Shaping a minibinder against a glyoxalase-like enzyme

The target is an Actinomycetes protein from the catechol 2,3-dioxygenase-like lactoylglutathione lyase family, possibly a single domain of the full enzyme. Its site is a patch of beta strands and the loops beside them, and the binder is an 87-residue miniprotein that meets it with two helices.

Target sequence: MNHFTSIHTVGIPVADQDRALAFYTNTLGLTLLSDTPLPQLAGRWIVLTTGAGASLALTPAADGEPVGRDTGVRLGTTDAAAAHAALGDAAGDLLAWPGVPPMFSFTDPDGNTLYVVQD

Starting binder: LSEEDRREYRRNFARLAEKAVRKASSEREAKKARRSIKTMFLFSDVPRRELRQIFLDGFEDLREELGAEEITPGRAVEVLRRFGEKN

A model of the two together, with the target as the first chain:
């Protein structure tokens, strides 16, 4: 029996939430849904959307908590070349190999790895 | 996989492997190249055994073109371990 309805939110731990927010909104162009203080933590509750599917949460990394990991997140796009150009130095090679859609990886300012795949 | 497509995969693996292992590559550039190789292994529909062999063939092409002095041995060992061995 499936007790679940969706993937609600995917958390991305970051060391600097202001720097990450600027990257995910300005460079990636994601929409900010929520940015509220968490008084118990030296951090904020930051939630972003592409407009569909699961939200991304930029979570504050605790001291000693690792950042810079492969998140496995695959962002869909209608134009991988345009997205690749917008990401500049953050992006790996634009891969347009036989039998696969255009795709590439990129890193955020904390070294987390994400992926872009053209639908 | 057609013979022509296989050659294109091989050339692309050789190009990425060069960036990943060459002494002239910065650590940032080498890391990006490794991530691009990994991306292909994650997303390609070519069977893993065949993809691995194409990668090894491309890596050998790189070694023949570039010469040992231009390759960082530790980088080469890491790349071959990650992508040339059965997982």
């Amino acid at each position: 029996m499936n007790h679940f309805t969706s993937i609600h939110t995917v958390g991305i731990p970051v060391a600097d939430q202001d720097r990450a927010l600027a990257f995910y909104t300005n460079t990636l162009g994601l929409t900010l849904l929520s940015d509220t203080p968490l008084p118990q933590l030296a951090g904020r509750w930051i939630v972003l959307t592409t407009g569909a599917g699961a939200s991304l949460a930029l979570t504050p990394a605790a001291d000693g908590e690792p950042v810079g990991r492969d998140t496995g997140v695959r962002l869909g796009t209608t134009d991988a070349a345009a997205a690749h150009a917008a990401l500049g130095d953050a992006a790996g090679d634009l891969l347009a190999w036989p039998g696969v859609p255009p795709m590439f990886s990129f890193t955020d300012p904390d070294g987390n790895t994400l992926y872009v795949v053209q639908d | 996989l057609s013979e022509e497509d296989r050659r294109e995969y091989r050339r692309n693996f050789a190009r990425l492997a060069e960036k990943a292992v060459r002494k002239a590559s910065s650590e940032r550039e080498a890391k990006k190249a490794r991530r691009s190789i990994k991306t292909m292994f994650l997303f390609s529909d070519v069977p893993r055994r065949e993809l691995r062999q194409i990668f090894l063939d491309g890596f050998e092409d790189l070694r023949e073109e570039l010469g040992a002095e231009e390759i960082t041995p530790g980088r080469a060992v890491e790349v071959l371990r990650r992508f040339g061995e059965k997982n």

Every structure and outcome here is computed, so a prediction settles each comparison and nothing is measured at the bench. Each round makes substitutions in the parent, the best design so far. At the start, the binder's first helix lies against the target's W97 and P98, while its second crosses the target's L95 and reaches the strand residues R74, M103 and Y115.

What does D5P+Y9L do to the first helix? Binder D5 rests on the target's P98, and Y9 packs against W97 and P98 while hydrogen bonding to the P98 backbone. The pair comes out far behind in the prediction, with no reliable placement on the target. Proline may distort the helix and leucine cannot offer tyrosine's hydrogen bond, but the two effects cannot be separated.

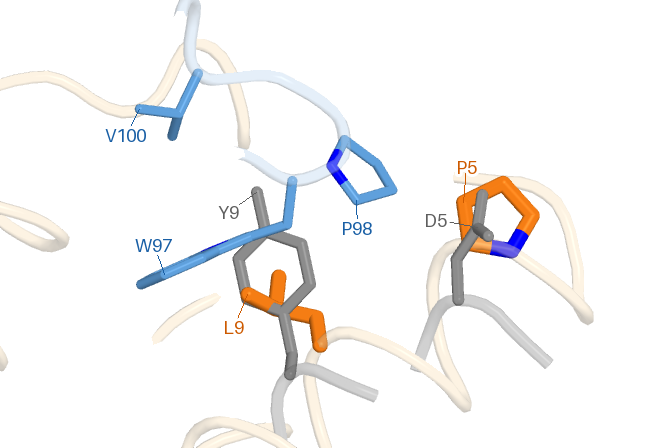
Y9L and D5P near target W97, P98 and V100, with old side chains gray, new ones orange and target residues blue. Here and below, any dashes link polar atoms that lie close in one sampled model; only those that persist from model to model count as bonds in the text.

How does M40H fare on the second helix? The methionine lies against the target's L95 and W97. Predicted binding is much weaker, and the model cannot settle on a pose. A rigid, polar ring is probably a poor match for these greasy neighbors.

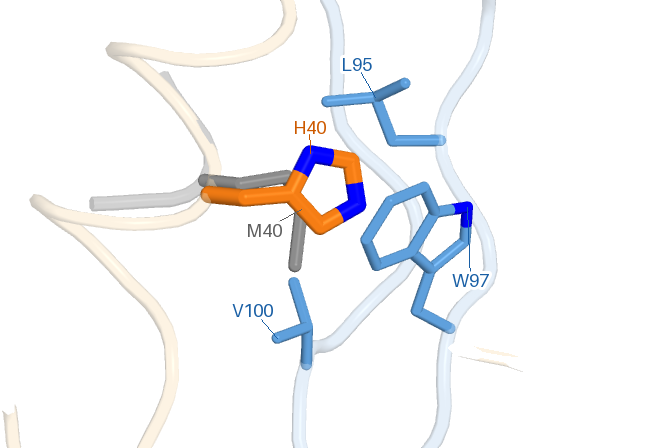
M40H beside target L95, W97 and V100.

What about K32R+M40I? Binder K32 forms a salt bridge and a backbone hydrogen bond with the target's D89, and M40 sits on L95 and W97. This design comes out ahead in the prediction and becomes the parent. R32 now hydrogen bonds to the backbone of target A91, I40 keeps methionine's partners, and binder K19 loses its salt bridge to target D93. Arginine's reach or isoleucine's compact shape could be helping, though neither is tested alone.

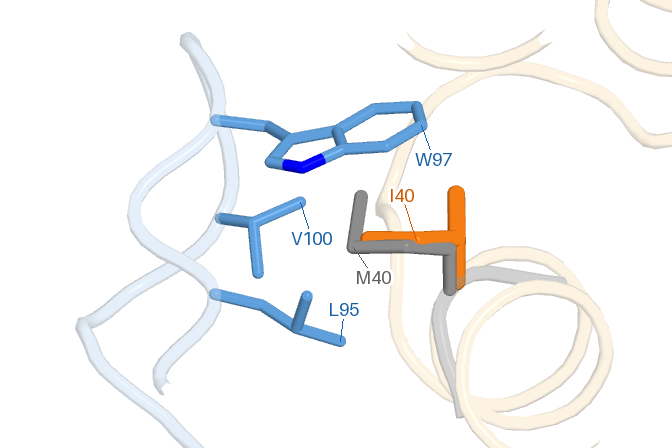
M40I with target L95, W97 and V100.

What happens with F13L? The binder's phenylalanine packs against the target's W97. By the model, the variant is far less likely to bind, and its position becomes uncertain. Leucine is hydrophobic too, so the loss may lie in the size and flat face of the ring.

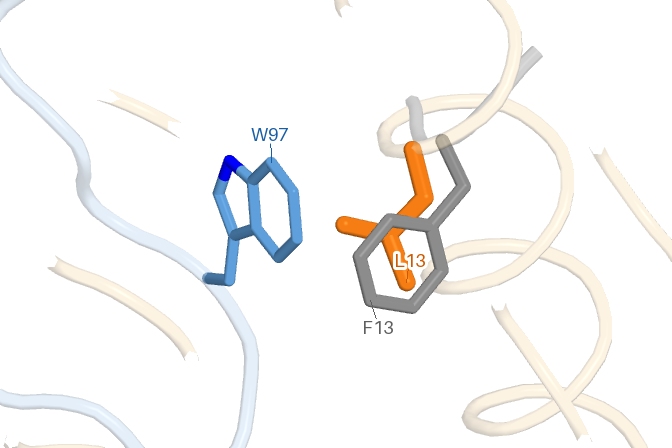
F13L next to target W97.

And N12L, one position earlier? This asparagine also touches the target's W97. The result is a much poorer predicted binder with no dependable pose. A greasier side chain might seem a natural partner for tryptophan, and the contacts do not explain why it fares badly.

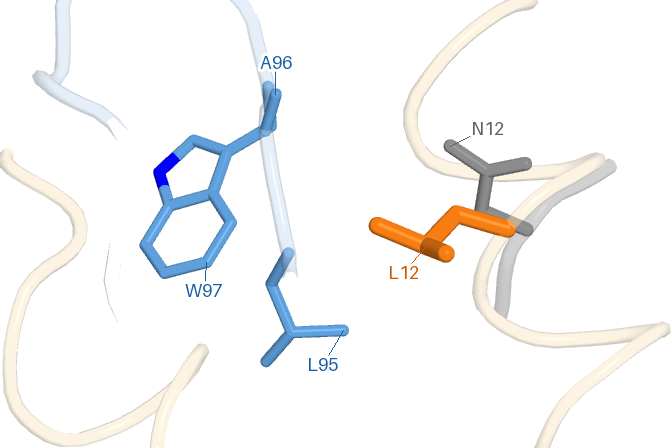
N12L alongside target L95, A96 and W97.

What does reversing a charge with R28E do? In this parent, binder R28 only grazes the target's D89. The prediction is essentially unchanged, and the parent stays. E28 makes no lasting contact, which suggests this position contributes little here.

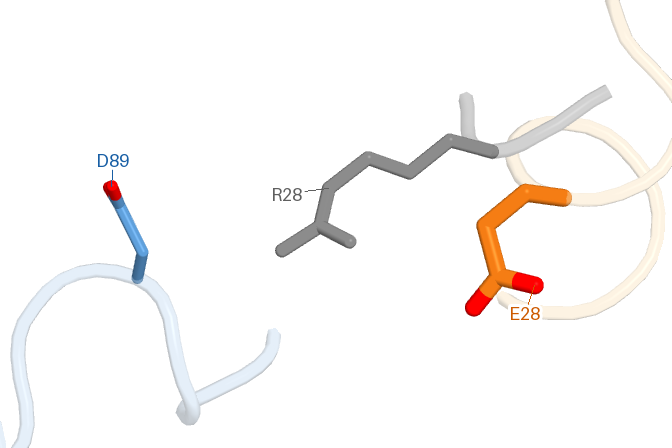
R28E near target D89.

How does the isomer swap I40L turn out? The isoleucine is nestled against the target's L95 and W97. It falls far behind in the prediction, and no convincing complex emerges. Shape apparently matters as well as greasiness: leucine branches farther from the backbone than isoleucine and lacks methionine's flexibility, so it may miss a fit that both can achieve.

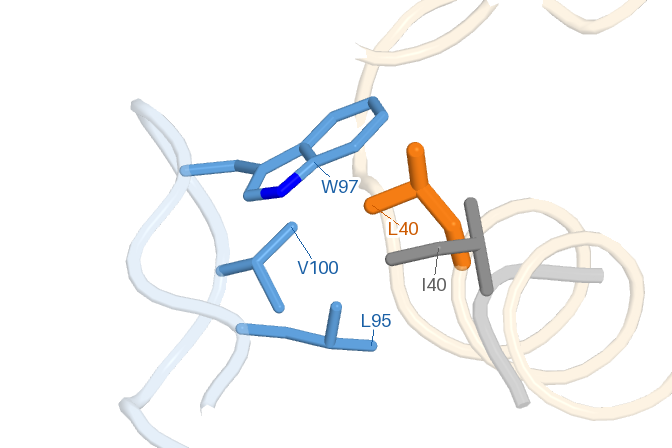
I40L against target L95, W97 and V100.

What comes of D45G, in a binder loop? The aspartate leans on the target's G99. Predicted binding is much stronger, and this design takes over as the parent. G45 has no persistent contact with the target, while binder R32 gains packing against D93. Glycine may let the loop relax, or spare a charged group an awkward spot, but the contacts alone leave the size of the gain unexplained.

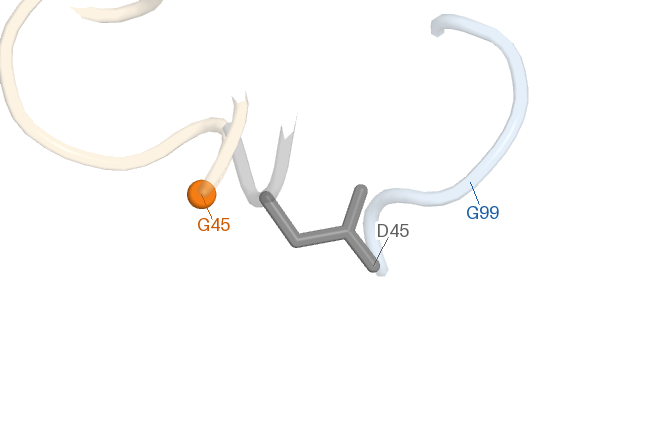
D45G near target G99.

What does N12V do in this parent? The asparagine still rests on the target's W97. The valine design is far less likely to bind, by the model, which finds no trustworthy pose. With leucine faring similarly, asparagine's polar amide or its particular shape may be what counts.

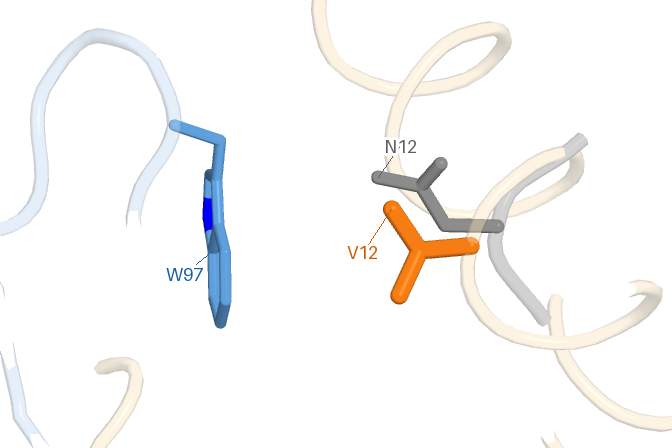
N12V beside target W97.

Where does R28Q+I40H land? Binder R28 now forms a salt bridge with the target's D89, and I40 covers L95 and W97. The prediction puts the pair well behind, without a clear binding arrangement. Histidine is the likelier culprit, since it was damaging alone at position 40 while an earlier parent tolerated losing R28.

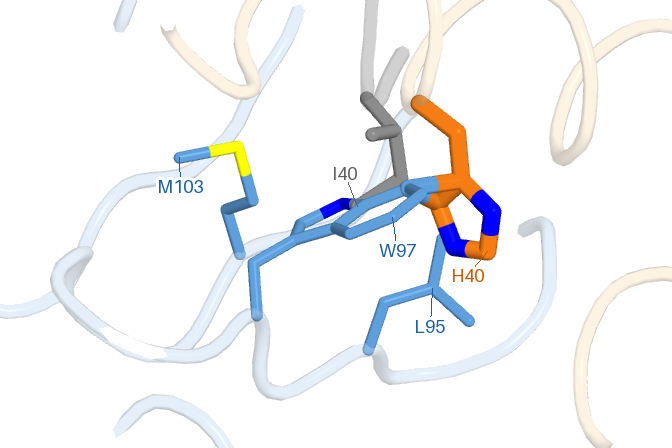
I40H among target L95, W97 and M103.

What happens when D5W+N12W adds two large rings? Binder D5 touches the target's P98, and N12 touches W97. Predicted binding weakens sharply, and the binder has no well-defined position. Crowding is plausible, and the result echoes the other replacements of N12, though it says little about D5W alone.

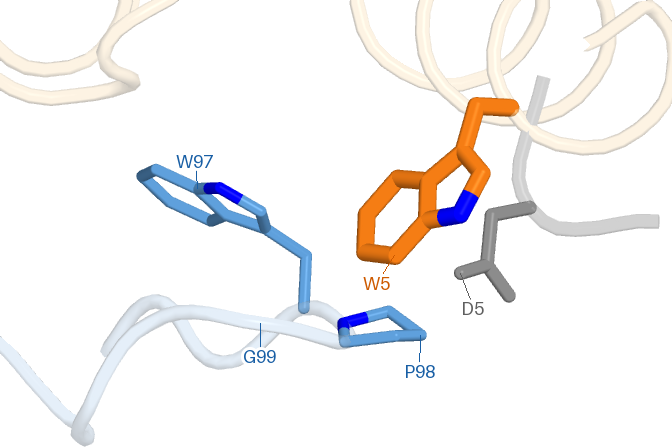
D5W by target W97, P98 and G99.

How does Y9W compare? The tyrosine packs on the target's W97 and P98 and hydrogen bonds to the P98 backbone. The variant is a better predicted binder and is carried forward as the parent. W9 keeps those interactions and also reaches target V100. Elsewhere, binder F43 gains a backbone hydrogen bond to target R74 and loses touch with M103. The larger ring likely covers more of the loop while still supplying a hydrogen bond donor.

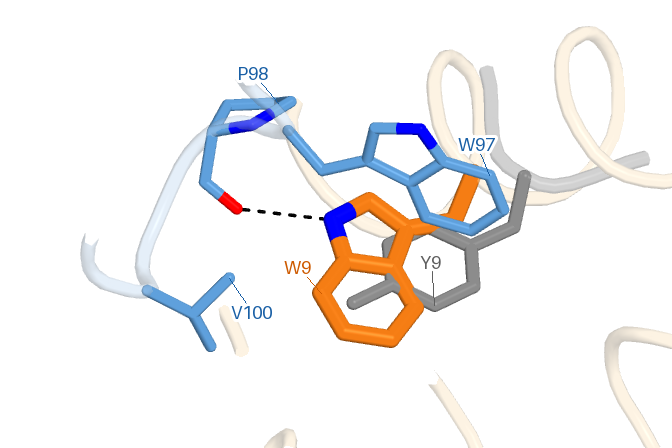
Y9W with target W97, P98 and V100.

What is the effect of R35E? Binder R35 hydrogen bonds to S105 and T107 on a target strand. The two designs are about level in the prediction, so the parent is kept. E35 merely brushes target S105 and T113. The arginine's hydrogen bonds seem dispensable, perhaps because water can replace them.

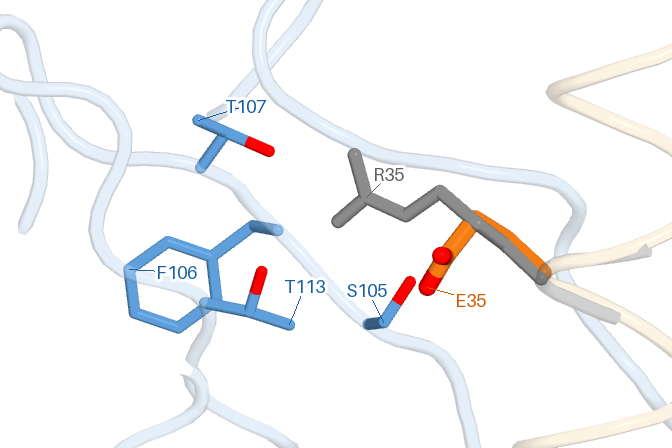
R35E near target S105, F106, T107 and T113.

How does N12D+R32K play out? Binder N12 sits on the target's W97, while R32 packs against G92 and D93 and forms a salt bridge with D93. This is a far poorer predicted binder, and the model cannot place it with confidence. Aspartate puts a charge beside the tryptophan, and lysine lacks arginine's broad, flat tip. Either could be responsible.

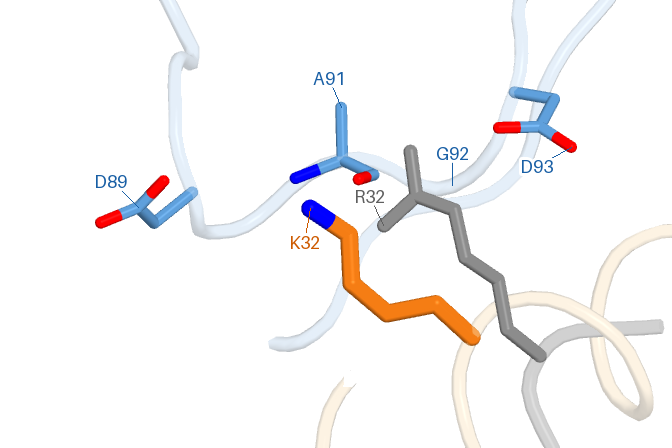
R32K beside target D89, A91, G92 and D93.

What about W9F+F43G, which touches both helices? Binder W9 spans the target's W97, P98 and V100 and hydrogen bonds to P98. F43 packs on target R74 and Y115, with a backbone hydrogen bond to R74. The pair comes out far behind in the prediction. F9 keeps W97 and V100 but loses P98, G43 barely reaches target P101 and M103, and binder L42 moves onto Y115. Losing a donor at one position and a whole ring at the other probably loosens the fit, in unknown shares.

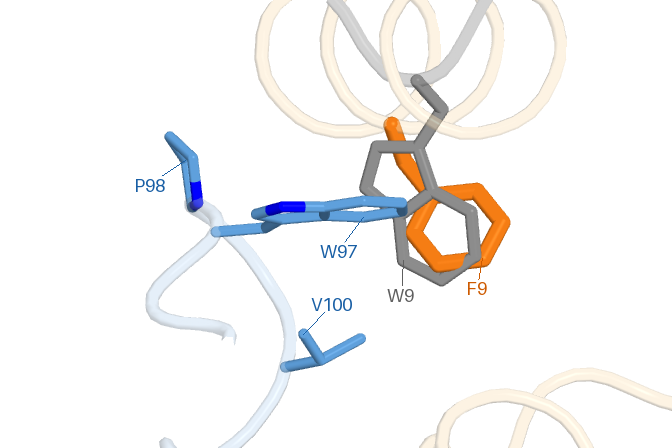
W9F with target W97, P98 and V100.

And W9V+F43V? The same rings are replaced, W9 on the target's W97, P98 and V100, and F43 on R74 and Y115. Predicted binding is much weaker. V9 touches only W97, and V43 packs on target M103, Y115 and V117 but loses R74. The binder seems to shift: its L1 and D5 meet target G99 and its I40 meets M103, while its S36 loses a hydrogen bond to D93 and its T39 leaves Y115. The new contacts apparently cannot make up for the lost ones.

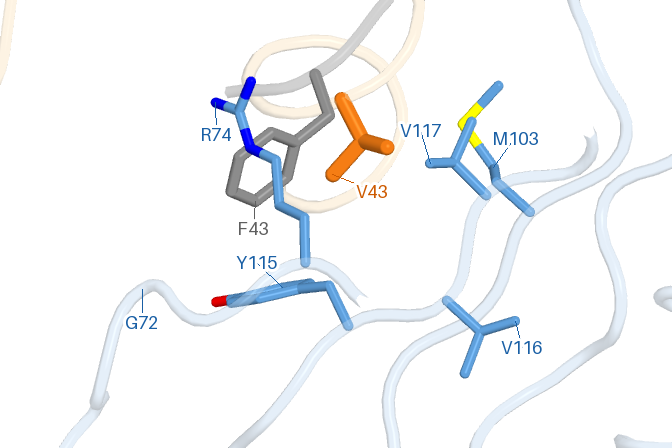
F43V among target G72, R74, M103, Y115, V116 and V117.

The best design overall carries Y9W+K32R+M40I+D45G. It is a far better predicted binder than the start, and the model is confident in its interface.

Final binder: LSEEDRREWRRNFARLAEKAVRKASSEREAKRARRSIKTIFLFSGVPRRELRQIFLDGFEDLREELGAEEITPGRAVEVLRRFGEKN

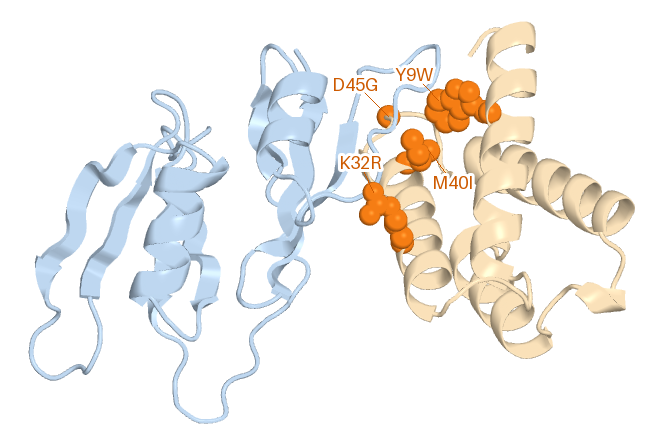
The whole final complex, with the target pale blue, the binder pale orange and side chains that differ from the start as orange spheres.

The predictions favor a binder that closely surrounds the target's W97. On the binder, that means tryptophan at 9, where it also reaches V100 and hydrogen bonds to P98, asparagine at 12, phenylalanine at 13 and isoleucine at 40, which also covers target L95. L16 completes this cluster but is untested. Glycine is strongly preferred to aspartate at loop position 45.

The best design also holds R32 against target D93 and F43 against target R74 and Y115, though both are varied only alongside other substitutions. Binder positions 28 and 35 each tolerate a charge reversal in the parent tested. The predictions argue against leucine or histidine at 40, leucine at 13, replacing N12, and shrinking the rings at 9 and 43 together. Around W97, they favor a particular shape over simply adding hydrophobic side chains.